# Mutating a nanobody against a STAS domain-containing protein

The target was a STAS domain-containing protein: MYMAMNERMVNGVMVIELSGKFLNDPQVSDFVDRFSDLKESGAYKVVTDLGGVNYISSAGVGALVGGAKSLREDSGDLKLANLSERTENVLISRLGSVFNIFHTVDEAVNSF

The starting nanobody, numbered sequentially along its chain, was: QVQLQESGGGLVQPGGSLRLSCAASGSSFRIFAMGWYRQTPGNQRELVATINDEGHTLYADSLKGRFTISRENAENTVYLQMNSLKPEDTAIYYCKYVVVDYRGRLVDYWGQGTQVTVSS

The two are predicted to dock like this:
Amino acid sequence: MYMAMNERMVNGVMVIELSGKFLNDPQVSDFVDRFSDLKESGAYKVVTDLGGVNYISSAGVGALVGGAKSLREDSGDLKLANLSERTENVLISRLGSVFNIFHTVDEAVNSF
Amino acid sequence: QVQLQESGGGLVQPGGSLRLSCAASGSSFRIFAMGWYRQTPGNQRELVATINDEGHTLYADSLKGRFTISRENAENTVYLQMNSLKPEDTAIYYCKYVVVDYRGRLVDYWGQGTQVTVSS
Repeated sequence: MYMAMNERMVNGVMVIELSGKFLNDPQVSDFVDRFSDLKESGAYKVVTDLGGVNYISSAGVGALVGGAKSLREDSGDLKLANLSERTENVLISRLGSVFNIFHTVDEAVNSF
Repeated sequence: QVQLQESGGGLVQPGGSLRLSCAASGSSFRIFAMGWYRQTPGNQRELVATINDEGHTLYADSLKGRFTISRENAENTVYLQMNSLKPEDTAIYYCKYVVVDYRGRLVDYWGQGTQVTVSS
């Protein structure tokens, strides 16, 4: 399995747990489809838990950027949490100002 | 387990009104969101309206102003008031509940659907 997603609610915040490889299709398409469904249901405060993600493609990064932009239009946000040191270095060096990034899921949830 | 009871569909003339309702019952569940979707033959199910546990509503752009979603907190019931109905509103209408189970996990429940027919 290249990527798995699990969703849960934590104190009014939607936590989407991702694990595996966040590649092009179908992994990116599956995320985009489910994210859209959750937003339709009224999820504005979202944390993506990346602790299980060992690789993320440029399409995967784009999906996260798109998600963050989409939620910010409705006074929400898509925050990132629990990145591996390697993944964090890559994302922060390229996109540090785009995302709100936290060391733990709890810190990200509490920031809302 | 969550059990859904839909009502309010039927045949109505153009310009008429219908009120759909969908009630959820069962034990040990919390509702995050409720909503209505509709489907015509040969097409994908499309959003009509949703309402979440904070009262925030979202409508398909083309339906805003004619349809109103509301919820009754004490009864775990969602309503769809449909006014100024047009033939193109003819579809099967499905309620959807997004429920948080005792473990915090999300579970989607769909109703069986109720037919709405707008015809002279």

Every structure and effect on binding described here came from computation, not experiment.

## CDR3 and the target's strands

The first design introduced R105W and L106W, and the predicted verdict for binding was impairment. Binder R105 had only grazed target N6 and E7, whereas W105 lay against both and R8. Binder W106 kept leucine's contacts with target E7, M9 and M14, reached L38, S41 and A43, and formed a backbone hydrogen bond with E7. However, binder F32 stopped packing against target S41, as did binder N52 against target G42. The large rings may have gained their contacts at the expense of the fit elsewhere. The starting sequence remained the template, the design on which further mutations were made.

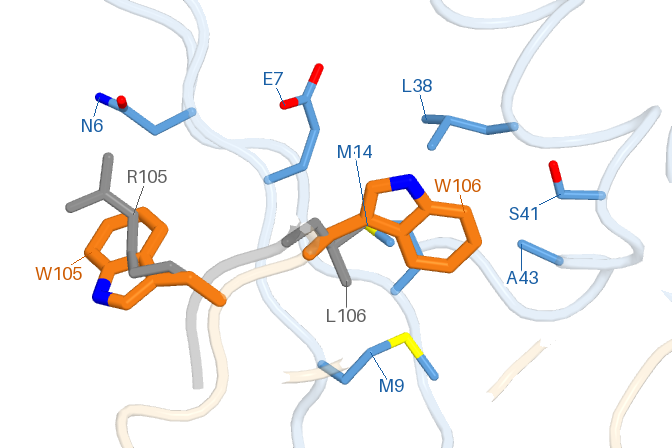
L106W and R105W beside target E7, M9 and M14, with old side chains in gray, new ones in orange and target residues in blue. In every panel, a dashed line is a polar contact in that particular model; some don't hold up in repeat predictions, and the text doesn't count them.

## The contacts around target E40, S41 and M14

Taken as a pair, A33S and L58I appeared to favor binding in the model. Binder S33 still rested against target S41, as alanine had, and added a hydrogen bond to its backbone. Binder L58 had only brushed target K39 and E40, while I58 packed against E40. Binder E54 also replaced H56 as the hydrogen-bond partner of target Y44. Serine offers a hydroxyl for little extra bulk, which plausibly helped, but the credit could not be divided. Both mutations entered the template.

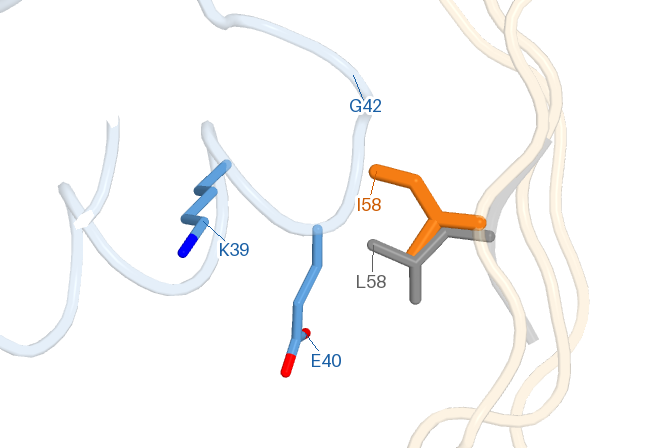
L58I beside target K39, E40 and G42.

For the binder carrying F32H and S33T, predicted association was strongly disfavored relative to the template. Binder F32 had nestled among target M9, M14, S41, G42 and A43, with binder S33 bonded to the backbone of target S41. No reliable complex emerged, so there were no new contacts to inspect. Histidine may have been too polar for the methionines, or threonine's extra methyl may have crowded a close approach.

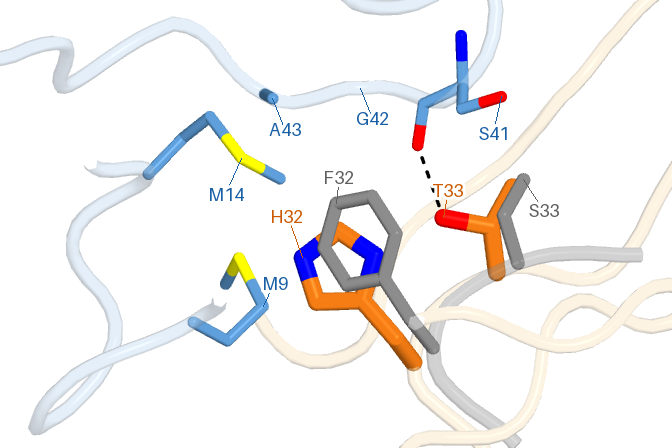
F32H and S33T with target M9, M14, S41, G42 and A43.

In comparison to the template, the design with T50I and L106N showed a large loss of predicted affinity. It could not be placed on the target with confidence. Binder T50 had touched target E40 and S41 and hydrogen-bonded to the E40 backbone, which an isoleucine side chain cannot do. Binder L106 had leaned on target E7 and M14, where asparagine would offer less nonpolar surface. Either change could have been responsible.

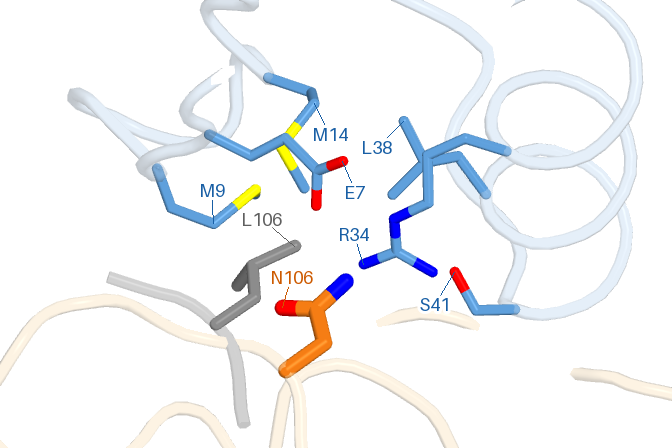
L106N near target E7, M9, M14 and L38.

When G104L was introduced with L106N, the computed verdict was severe impairment, with no dependable binding mode. Binder G104 had made a main-chain hydrogen bond with target M9. Glycine permits backbone angles that leucine resists, so the loop may have lost the shape needed to meet that strand. Since L106N was shared with the previous design, though, it could have explained both results.

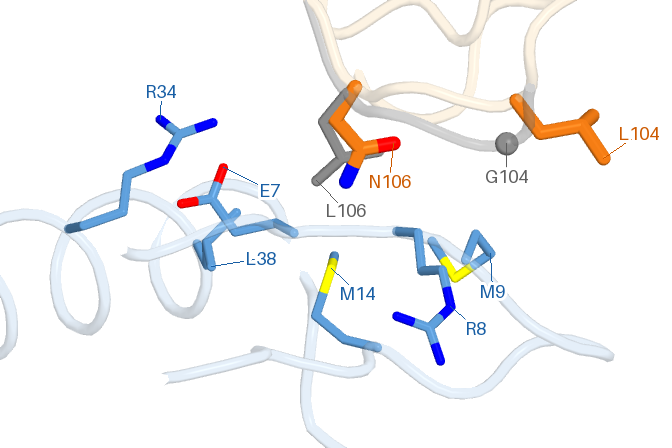
G104L and L106N laid onto the template's pose, near target E7, R8, M9 and M14.

Taken together, D53N and V98N appeared to favor modelled binding. Binder position 53, in CDR2, had no consistent target contact before or after. In CDR3, V98 had hardly reached target S41, whereas N98 hydrogen-bonded to it. An amide is a natural partner for serine, making this the more visible explanation, although removing the charge at 53 might have contributed indirectly. Both mutations were carried forward.

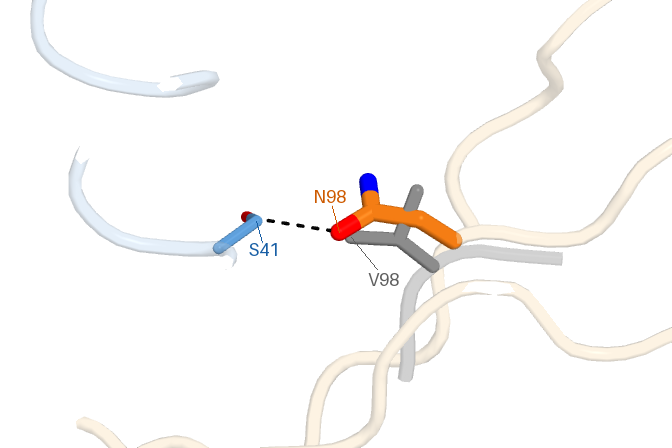
V98N next to target S41.

For the binder carrying I58T and R105K, predicted association was on par with the template. Binder T58 exchanged isoleucine's packing against target E40 for a hydrogen bond to its backbone. Binder R105, which in this template formed a salt bridge with target E17, became a lysine that only skimmed target N6, E7 and R8. Binder N52 gained packing against target G42. Gains and losses may have cancelled, or each may have mattered little. The template was kept.

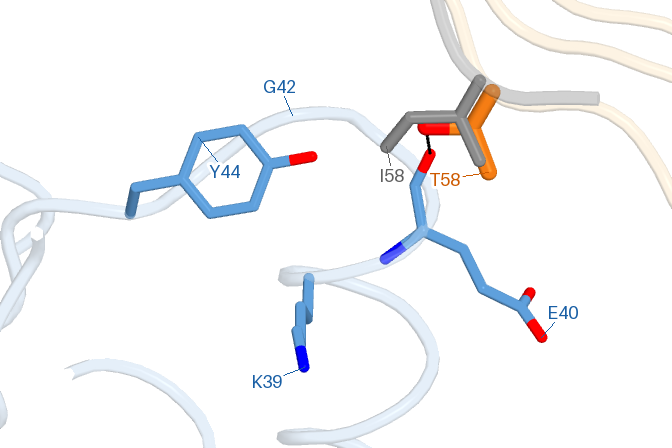
I58T beside target K39, E40, G42 and Y44.

## Target R34 and the G42 loop

Compared with the template, the design carrying K96N and D108Y showed a steep drop in computed affinity. Binder K96 had sat near the like-charged target R34, and N96 made no lasting contact. Binder D108 had formed a salt bridge with that arginine, for which Y108 substituted a hydrogen bond. New contacts appeared with target K45, D74 and M9, but binder F32, S33 and T50 lost packing against target M14, S41 and E40, respectively. Any relief of repulsion was apparently outweighed by the lost charge pair and the loosened center.

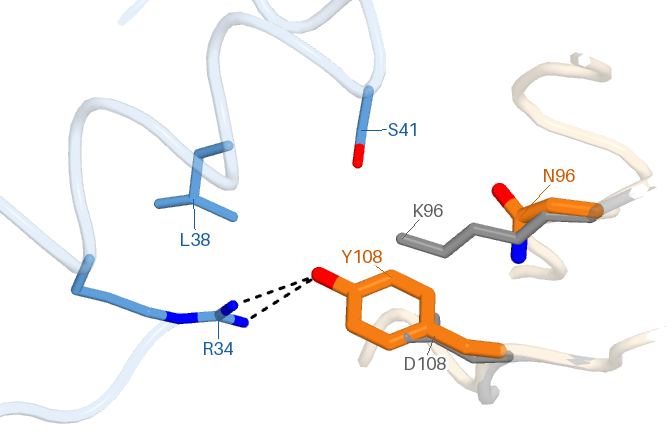
K96N and D108Y near target R34, L38 and S41, with the old binder laid onto the new pose.

With S33E and G104V introduced, the prediction was again severe impairment, and the model settled on no trustworthy arrangement. Glutamate put a long, charged side chain where binder S33 had fitted against target S41, close to the acidic E40. Valine put a branched, restrictive residue where binder G104 had paired with the backbone of target M9. Both were plausible ways to spoil a close fit.

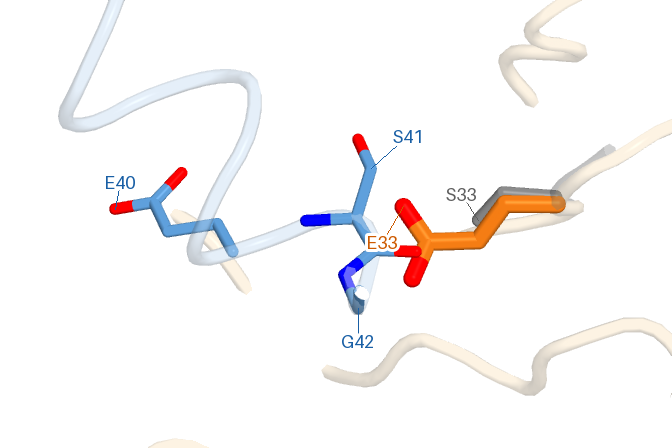
S33E laid onto the template's pose, beside target E40, S41 and G42.

Taken on its own, N52Y appeared to disfavor binding heavily in the prediction. Binder N52 had hydrogen-bonded to the backbone of target G42, and the tyrosine variant had no well-defined docking position. Here the effect belonged to a single mutation. Tyrosine can also hydrogen-bond, but its hydroxyl sits at the far end of a rigid ring, probably the wrong geometry for a contact made by a short amide.

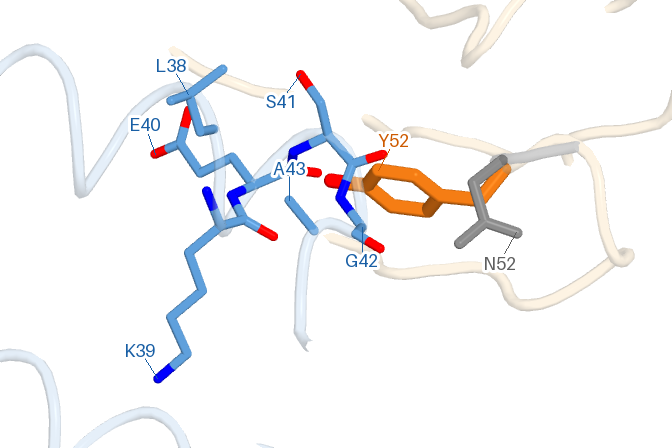
N52Y laid onto the template's pose, along target L38 through A43.

For the design carrying R105Y and D108A, modelled association was disfavored relative to the template. Binder Y105 replaced the salt bridge to target E17 with a hydrogen bond and lay across target N6, R8 and E17. Binder A108 offered nothing in place of the bridge to target R34, and binder K96 was no longer close to that arginine. Giving up the salt bridges seemingly cost more than the aromatic packing returned.

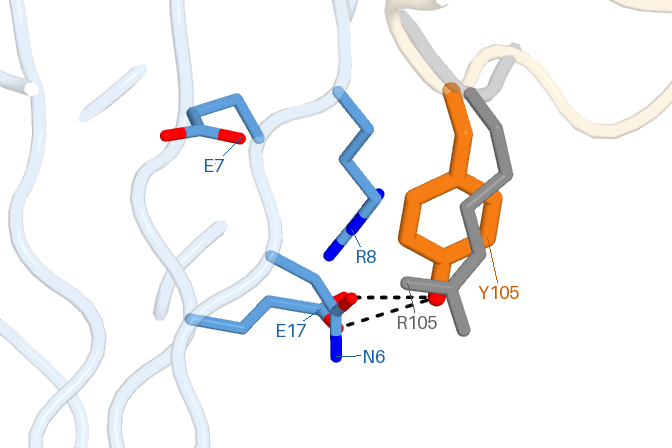
R105Y with target N6, E7, R8 and E17.

Against the template, the binder with I58W and D108Y showed a large loss of expected affinity. Binder I58 had rested on target E40, whereas W58 spread over target G42, Y44 and D74, hydrogen-bonding to the last. Binder Y108 lost the bridge to target R34 and found no stable partner. As with K96N and D108Y, contacts with target K45 and M9 were gained while binder F32 and S33 lost packing. That repetition cast suspicion on D108Y without isolating it.

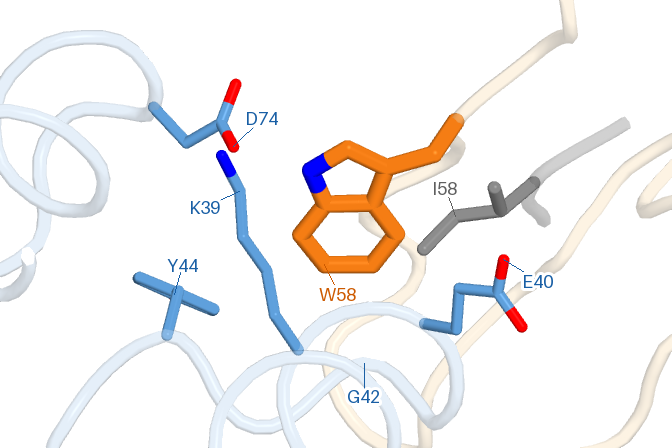
I58W among target E40, G42, Y44 and D74.

When G104L and L106Y were introduced, the modelled verdict was major impairment, and no credible complex was found. In the template, binder G104 and L106 both made main-chain hydrogen bonds, to target M9 and E7 respectively, and the leucine also touched target E7 and M14. Such pairing requires a close, aligned backbone, which added bulk at either position may have prevented.

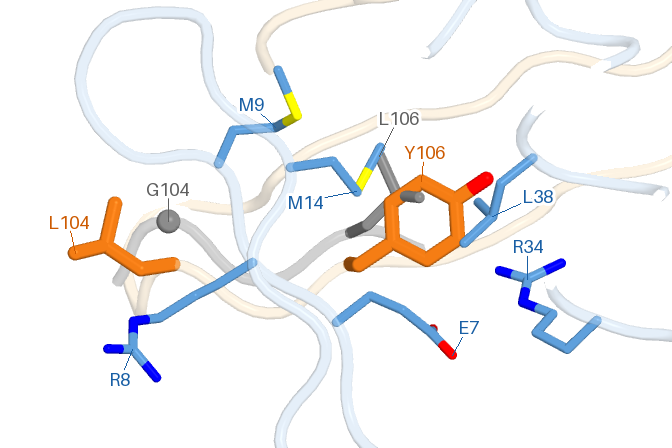
G104L and L106Y laid onto the template's pose, beside target E7, R8, M9 and M14.

By itself, N52T appeared to disfavor predicted binding strongly. The nanobody shifted on the target: instead of bonding to the backbone of target G42, binder T52 touched target S97 and hydrogen-bonded to target N100. Binder F32 lost its packing against target M14 and S41, and binder S33 its packing against the latter. With both a larger and a shorter polar replacement faring badly, asparagine's particular reach and geometry seemed to matter.

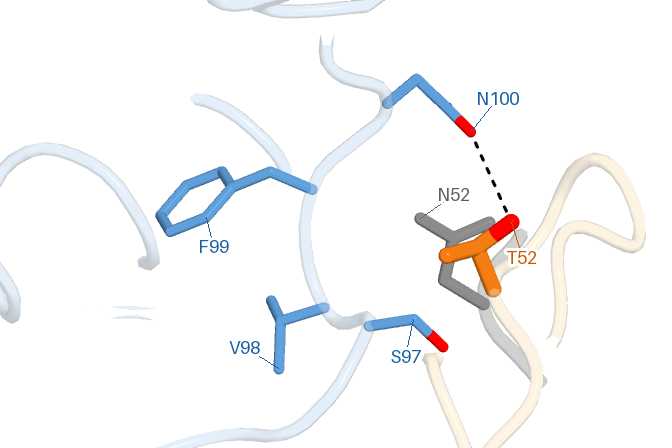
N52T near target S97, V98, F99 and N100, with the old binder laid onto the new pose.

For the binder carrying K96Y, computed association was far less favorable than for the template, and its placement was uncertain. The only notable interaction of binder K96 had been its closeness to the positive target R34, so the contacts did not explain the loss. Lysine might have supported CDR3 from within the nanobody, which would also fit the K96N design, but that was conjecture.

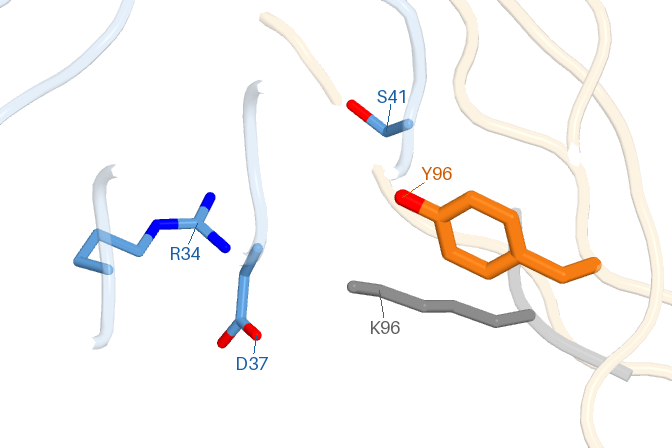
K96Y near target R34, D37 and S41.

Relative to the template, the design with S33V and L106W showed a sharp loss of predicted affinity and gave no reliable structure of the complex. Valine lacked the hydroxyl with which binder S33 could bond to target S41, and tryptophan enlarged the side chain facing target E7 and M14. L106W had still allowed a defined complex in the first design, albeit in a different background, so S33V was the likelier culprit. The template stayed unchanged.

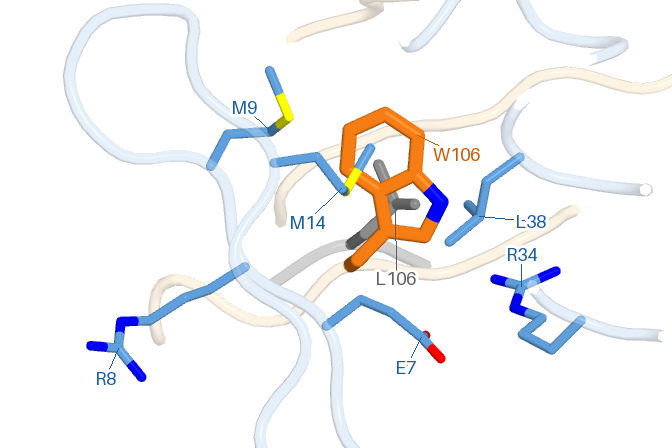
L106W laid onto the template's pose, near target E7, M9, M14 and L38.

## CDR2 beside target Y44 and D74

When H56R was introduced, the predicted verdict for binding was improvement. In this template, binder H56 was again touching and hydrogen-bonding to target Y44. R56 instead lay against target G42 and formed a salt bridge with target D74. Binder E54 gained packing against target Y44, while binder F32 gave up its contact with target G42. Arginine's length and positive charge probably let it engage an acid that histidine had left unpaired. The mutation was kept.

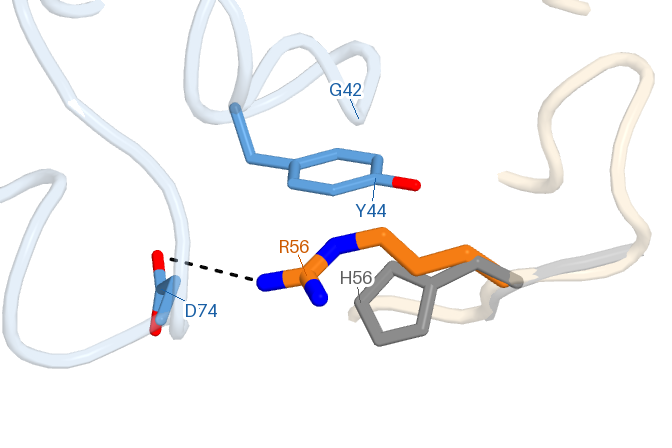
H56R with target G42, Y44 and D74.

## The interface as a whole

The best design combined A33S, D53N, H56R, L58I and V98N. Its interface was modelled with confidence, and it was predicted to bind far better than the starting nanobody.

Its sequence was: QVQLQESGGGLVQPGGSLRLSCAASGSSFRIFSMGWYRQTPGNQRELVATINNEGRTIYADSLKGRFTISRENAENTVYLQMNSLKPEDTAIYYCKYNVVDYRGRLVDYWGQGTQVTVSS

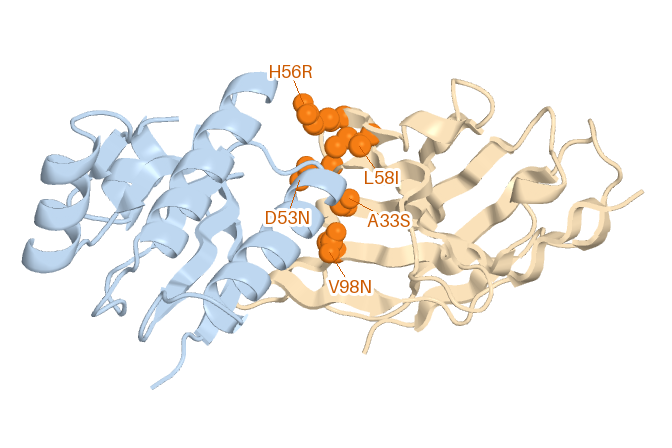
The whole final complex, with the target in pale blue, the binder in pale orange and side chains that differ from the start as orange spheres.

The predictions favored compact polar side chains where the target's helix ran into a loop at E40, S41 and G42. Binder S33, T50 and N52 bonded to the backbone there, supported by hydrogen bonds from Y37 and N98 and packing from L47 and I58. Alongside them, the nonpolar binder residues F32, V100 and L106 covered target M9 and M14, while binder G104 and L106 paired with the target's strand. At the edges, the favored arrangement put binder R56 opposite target D74, binder D108 opposite target R34, and binder E54 against target Y44.

The same predictions argued most directly against replacing binder N52 or putting tyrosine at K96, however unpromising that lysine's charge looked. Less directly, since the mutations came in pairs, they discouraged anything larger than serine at binder position 33, a bulky residue at 104, replacing L106, or losing the acid at 108. Large aromatics often added local contacts, yet no design that introduced one improved predicted binding, and several loosened the packing around target S41.